# Shaping a minibinder against a GCN5-related N-acetyltransferase

The target, from Caballeronia choica: MEIKQDSRLVDVRIIRLLEEHVAEMKSITPPESKHALDLDGLRVPEISFWAVWDADNVAGCGAIRELDQNHVELKSMRTASAYQGRGVASRLLRHIVARCREKGYQRISLETGAMDFFIPARRLYAKFGFTECSPFADYRADPNSVFMTMTLS

The starting 90-residue binder: DDGATFVEVRFSARRGILDIFANGRLVNRVRIRGRQLFLLAFEGNTLYFLRDRDPDTFFLVRLRREGPNRIAARVIRLTREQFRELARSQ

Predicted complex (target, then binder):
């Protein structure tokens, strides 16, 4: 029996984030309209997504967003369920880290879950050289979150 | 070369450009303004992104691998009804 996932299905957490984003934009007079040139003039916000295909199937994805010209946040690491336990996340992370070094970034940081469900993710990041750190960027301490960081040589 | 392929999707909010690289080569460019890009789902050979332009305007960006160095892109503005349909559980 196939799970009811298809190309039209959307993770409800993503939908809720989009709904919250829309509400936030409506409730805030964005100072960005006054200061957009200053932020864009100092650095261009960059978001990069990587996906790895195994033949005709997406096996996994991951993303970075630029925090500043030296520092990026790793986000959205996911592995397709059919590819769990096959080293996809490790291959993808190795690729992303290599690209970050090529682009001249000096630090990668991430936020992940503190619950036992996230132990495999935390072990993967630790294996790559990430260590726990204080909240970064606009994050605040949260008992459900672990923050990790790695300096790039 | 049709085994593991790394595709990078790079979004520049300032320039309103989404660049698509396959194995380091630029294979497609989509011009679309917006602030954020969310990965919604992936299945088979296809990635689905949601991109907001402003508080009430959303686009579905569909990227489909059609060959080793061919990533086709389609941008679809979502109606409110289509957005709700994407949220519907199946």

The binder's first strand pairs with the target strand running from Ile47 to Trp53. Its fourth and fifth strands cover a largely hydrophobic patch around target Phe49, Val58 and Cys61, and other side chains reach the target helix carrying Leu18 and Val22.

All structures and effects on binding here are computed predictions, not measurements. Each mutant is compared with the template, meaning the best design so far. Residues belong to the binder unless labelled as the target's.

## The paired strand and its charges

Ala4Glu/Gln82Leu changes a first-strand alanine that grazes target Val52, Trp53 and Arg91, plus a helix residue with no stable contact. Predicted affinity rises, and this becomes the template. Glu4 rests against target Val52 and forms a salt bridge with target Arg91. That charge pair is the likelier cause, since Leu82 gains no contact.

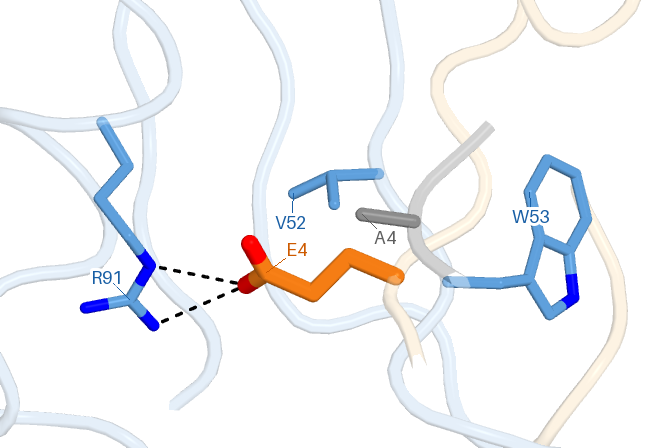
Ala4Glu, with the old side chain gray, the new one orange, and target Val52, Trp53 and Arg91 blue. Throughout, dashed lines are the polar contacts of just the one model drawn; the text counts only contacts that most of the models share.

In Asp2Leu/Glu8Lys/Phe58Glu, only Glu8 starts with firm contacts: a hydrogen bond to target Ser48, packing against target Trp50 and a salt bridge with target Lys103. The mutant comes out behind in the prediction. The binder shifts, and although Leu2 reaches target Ala55, Lys8 now sits near target Lys103, probably turning attraction into repulsion.

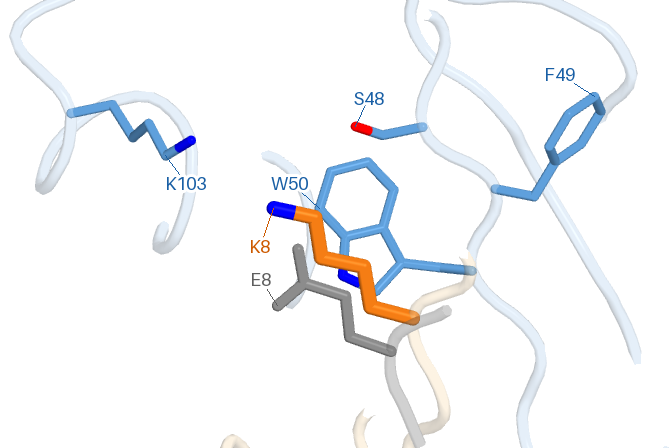
Glu8Lys beside target Ser48, Phe49, Trp50 and Lys103.

## The sheet face and its edge

Leu39Val/Tyr48Phe/Leu60Lys alters three strands. Leu39 lies against target Phe49 and Cys61, Tyr48 meets target Ile14, and Leu60 has no lasting target contact. The combination is computed to be strongly unfavorable. No reliable binding pose emerges, so contacts cannot explain the loss.

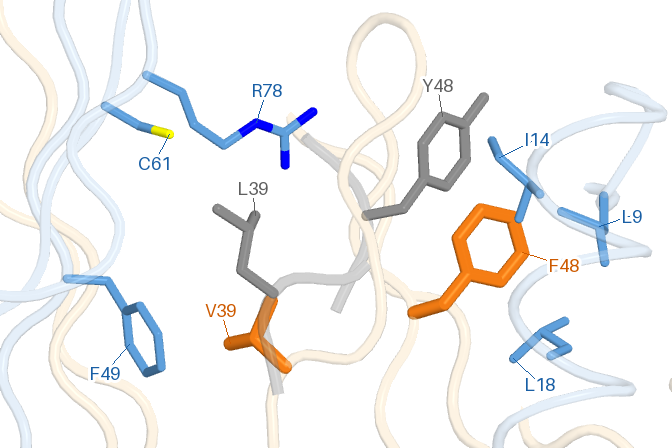
Leu39Val and Tyr48Phe overlaid on the template's pose, near target Ile14, Phe49 and Cys61.

Phe6Tyr/Glu8Pro/Leu86Val replaces the ring touching target Val52, Leu92 and His95, the glutamate paired with target Lys103, and a helix leucine on target Ile15. Predicted affinity falls sharply, and the binder cannot be placed with confidence. Proline is a plausible culprit because it lacks an amide hydrogen and fits strands poorly.

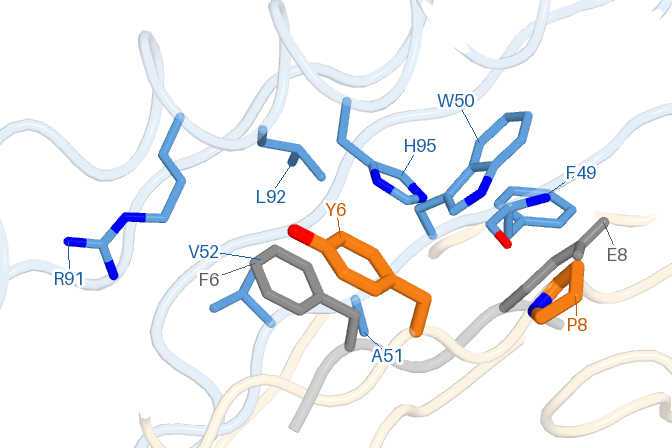
Phe6Tyr and Glu8Pro with target Trp50, Val52, Leu92 and His95.

Leu37Met/Leu39Val/Leu60Gly changes two fourth-strand leucines that touch target Phe49, along with the noncontacting Leu60. This one is computed to be unfavorable. In a shifted pose, Met37 leaves target Phe49, Val39 misses target Cys61, and Gly44 loses its backbone bond to target Val58. Valine may be too short here, though glycine could also loosen the sheet.

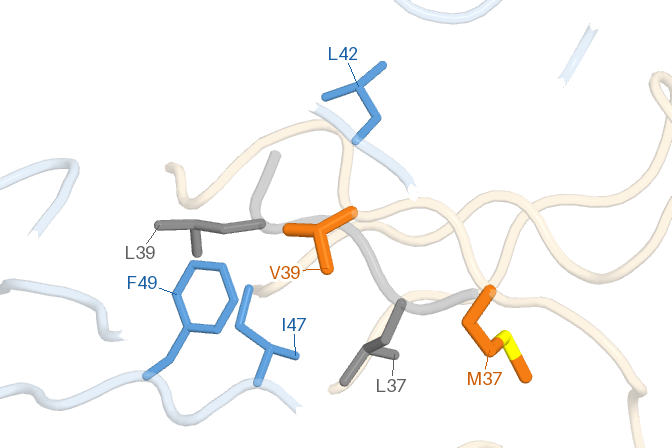
Leu39Val and Leu37Met near target Leu42, Ile47 and Phe49, with the template overlaid on the new pose.

Gly3Asn/Leu37Phe/Leu39Phe changes the same two leucines and a loop glycine that brushes target Trp53 and Ala55. It comes out ahead in the prediction, and all three substitutions carry forward. Asn3 makes a backbone hydrogen bond with target Ala55. Phe37 only skims target Ile47, but Phe39 holds target Phe49 and Cys61, while Phe42 gains target Gly60 and Leu47 gains target Phe49. Longer strand pairing and fuller packing may both contribute.

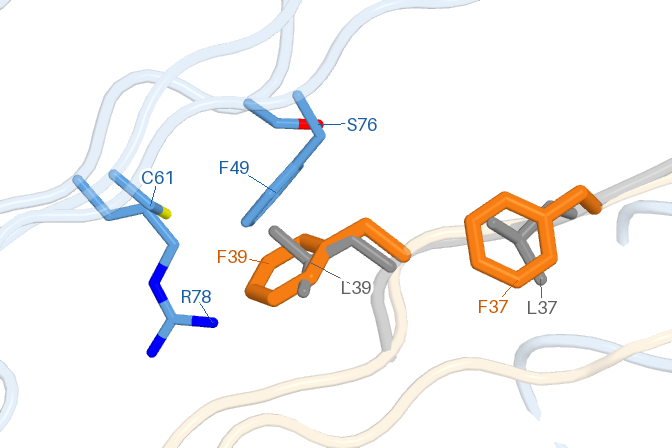
Leu39Phe and Leu37Phe with target Phe49, Cys61, Ser76 and Arg78.

## The loop at target Trp53 and the surrounding strands

Phe6Leu/Arg10Asn/Asn45Asp touches three sites. Phe6 contacts target Val52, Arg91, Leu92 and His95; Arg10 sits near the like-charged target Arg99; and loop residue Asn45 hydrogen-bonds to target Trp53 and leans on target Asp56. Predicted affinity drops steeply. The pose moves, Leu6 settles on target Trp50 and His95, Asn10 bonds to target Ser48, and Asp45 loses its hydrogen bonds. A carboxylate may be unwelcome so near target Asp56.

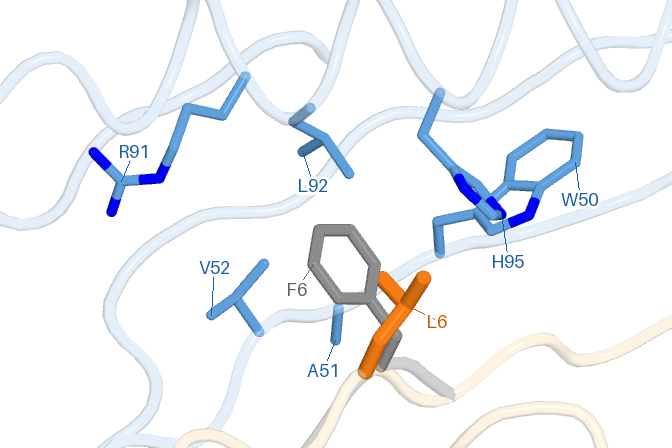
Phe6Leu among target Trp50, Val52, Arg91, Leu92 and His95.

Phe6Ala/Phe39Tyr/Gly44Ser alters that same first-strand ring, the ring on target Phe49 and Cys61, and the glycine bonded to target Val58. The prediction puts it far behind, with no dependable pose. Lost packing, a buried hydroxyl or a strained turn could each be responsible.

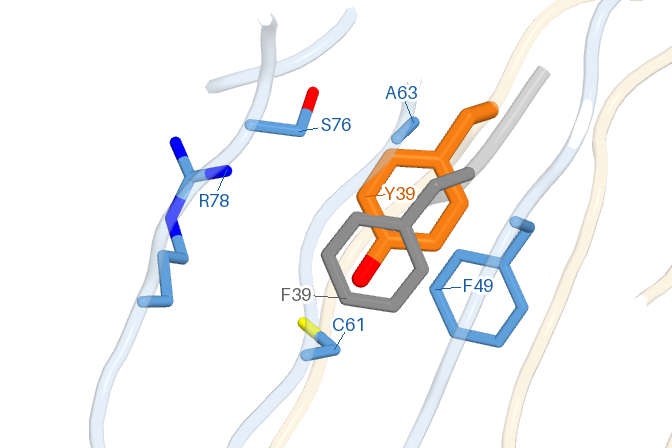
Phe39Tyr with target Phe49, Cys61, Ala63, Ser76 and Arg78.

In Thr5Ser/Asn45Asp/Arg77Pro, the original Thr5 and Asn45 both hydrogen-bond to target Trp53, while seventh-strand Arg77 has no regular target partner. The set is computed to be very unfavorable. Ser5 keeps its backbone bond, but Asp45 hardly engages, and Arg65 loses its salt bridge to target Asp56. The loop is again suspect, as is proline in a strand.

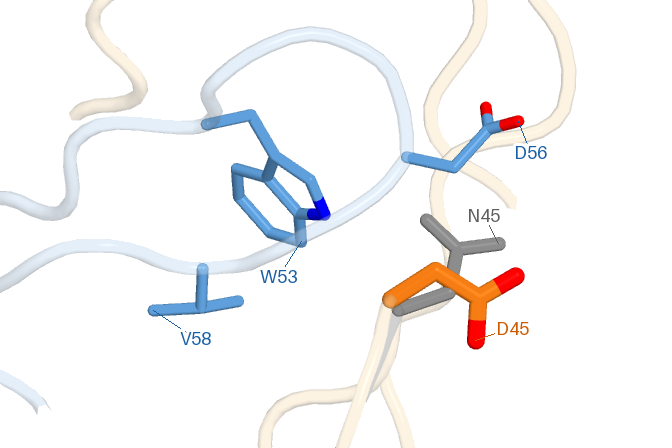
Asn45Asp beside target Trp53, Asp56 and Val58.

Asn3Asp/Glu4Ala/Phe39Leu changes the asparagine bonded to target Ala55 and reverts the residues on target Arg91 and target Phe49. Predicted affinity falls a long way. The backbone bond and salt bridge disappear, and although Leu39 keeps its partners, Phe42 slips off target Gly60. This supports the earlier gains as a group without separating them.

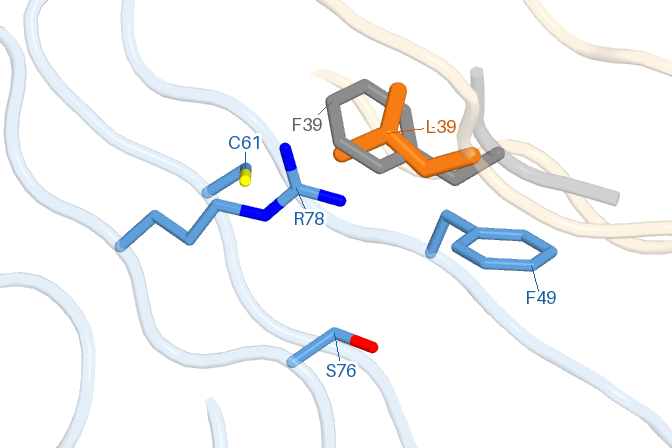
Phe39Leu with target Phe49, Cys61, Ser76 and Arg78.

Arg35Met/Leu47Phe/Leu50Asp replaces a noncontacting arginine and two fifth-strand leucines. Leu47 nestles among target Phe49, Ala51, Trp53 and Val58, and Leu50 meets target Leu18 and His21. The mutant lands far behind in the prediction and has no trustworthy pose. Phenylalanine may crowd its pocket, and burying aspartate against a leucine is usually costly.

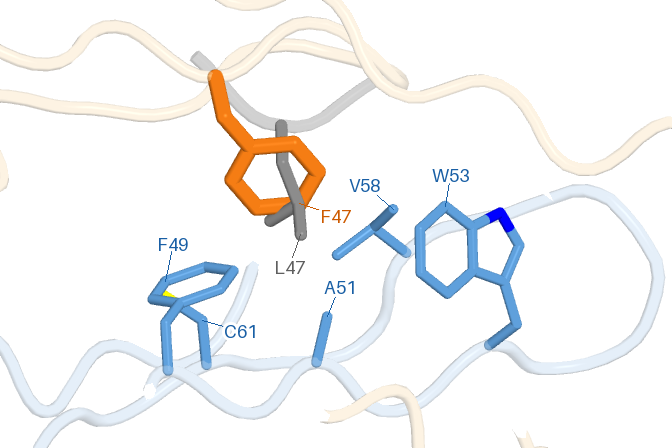
Leu47Phe among target Phe49, Ala51, Trp53, Val58 and Cys61.

Phe6Leu/Gln36Ser/Val61Ile revisits the ring between target Val52 and His95, alongside two strand residues lacking stable target contacts. It is computed to be favorable and becomes the template. Leu6 lies against target Trp50 and His95, Ser36 grazes target Met25, and Ile61 gains no partner. These contacts do not clearly explain the gain, but they come with a useful lesson: Leu6 was probably not the main problem in Phe6Leu/Arg10Asn/Asn45Asp.

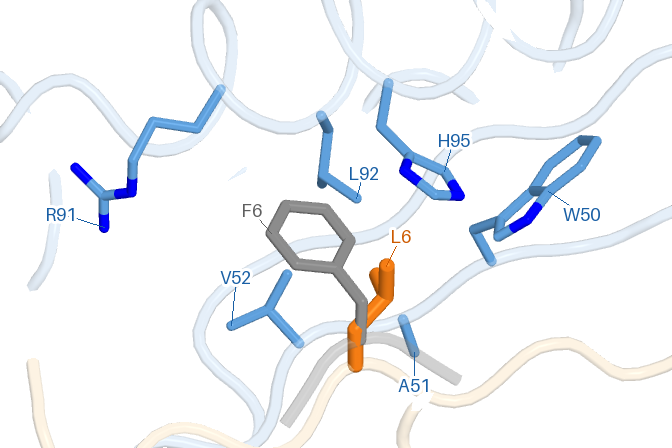
Phe6Leu with target Trp50, Ala51, Val52 and His95.

Thr5Ser/Asn45Asp/Glu85Phe changes the two hydrogen-bonding partners of target Trp53 and a noncontacting helix glutamate. Predicted affinity falls heavily. Ser5 stays paired, while Asp45 trades its bonds to target Trp53 for a backbone bond to target Asp56. The Arg65 salt bridge breaks again. With no new proline to blame, the case against Asp45 grows.

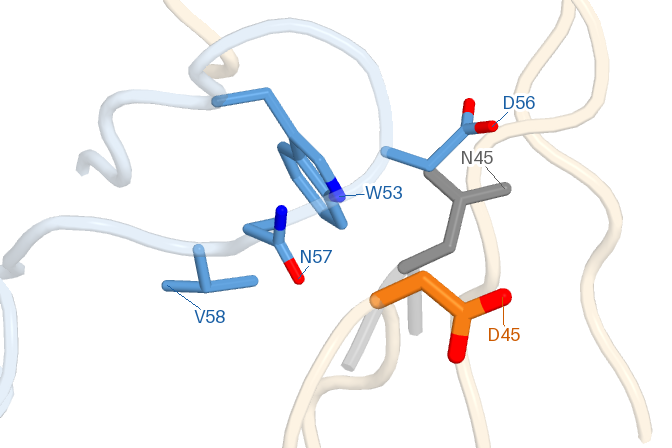
Asn45Asp near target Trp53, Asp56, Asn57 and Val58.

Arg10Asn/Asn45Asp/Arg77Pro replaces that loop asparagine, an arginine near target Arg99 and Lys103, and another that brushes target Ile3. It comes out far behind in the prediction. The binder shifts, Asn10 bonds to target Ser48, and Asp45 keeps only the backbone bond to target Trp53. Glu43 also loses its salt bridge with target Arg13. Any relief of repulsion at position 10 seems outweighed.

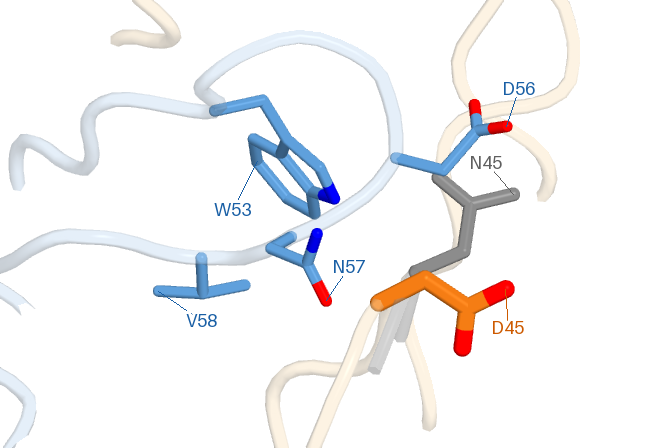
Asn45Asp with target Trp53, Asp56, Asn57 and Val58.

## The pocket by target Val58 and Arg78

In Leu6Glu/Arg10Ser/Phe42Leu, Leu6 starts on target Trp50 and His95, Arg10 near target Arg99 and Lys103, and fourth-strand Phe42 among target Val58, Gly60, Cys61, Arg78 and Ala80. The mutant is computed to be strongly unfavorable, with no convincing pose. Charge at a packing position and an underfilled pocket are both possible reasons.

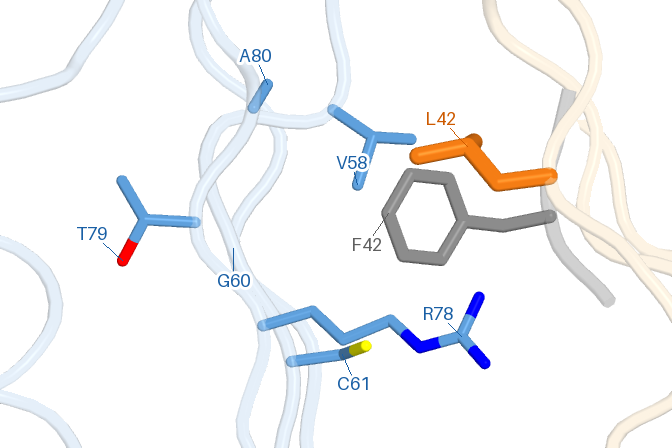
Phe42Leu among target Val58, Gly60, Cys61, Arg78 and Ala80.

## The whole interface

The best design carries Gly3Asn/Ala4Glu/Phe6Leu/Gln36Ser/Leu37Phe/Leu39Phe/Val61Ile/Gln82Leu. It is far ahead of the start in the prediction, with a confidently modelled interface.

Its sequence: DDNETLVEVRFSARRGILDIFANGRLVNRVRIRGRSFFFLAFEGNTLYFLRDRDPDTFFLIRLRREGPNRIAARVIRLTRELFRELARSQ

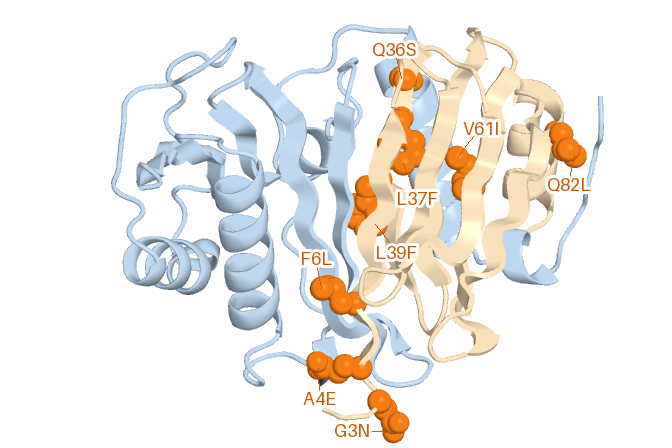
The final complex, with the target pale blue, the binder pale orange and side chains that differ from the start as orange spheres.

The predictions favor an unbroken paired strand, with backbone bonds from binder positions 3, 5, 7, 9 and 11. Along it, they favor a hydrophobic residue at 6 and glutamates at 4 and 8, facing target Arg91 and the target's Arg99/Lys103 patch. Across the sheet, the preferred design has phenylalanines at 39 and 42 and leucines at 47 and 50, with Gly44 and Asn45 hydrogen-bonding from the loop and Arg65 pairing with target Asp56.

No substitution is tested alone, so the cautions are inferences. The most consistent is Asp45, since every mutant carrying it is predicted to bind far more weakly. The predictions also argue against strand prolines, lysine at 8, valine at 39, and acidic side chains at packing positions 6 and 50.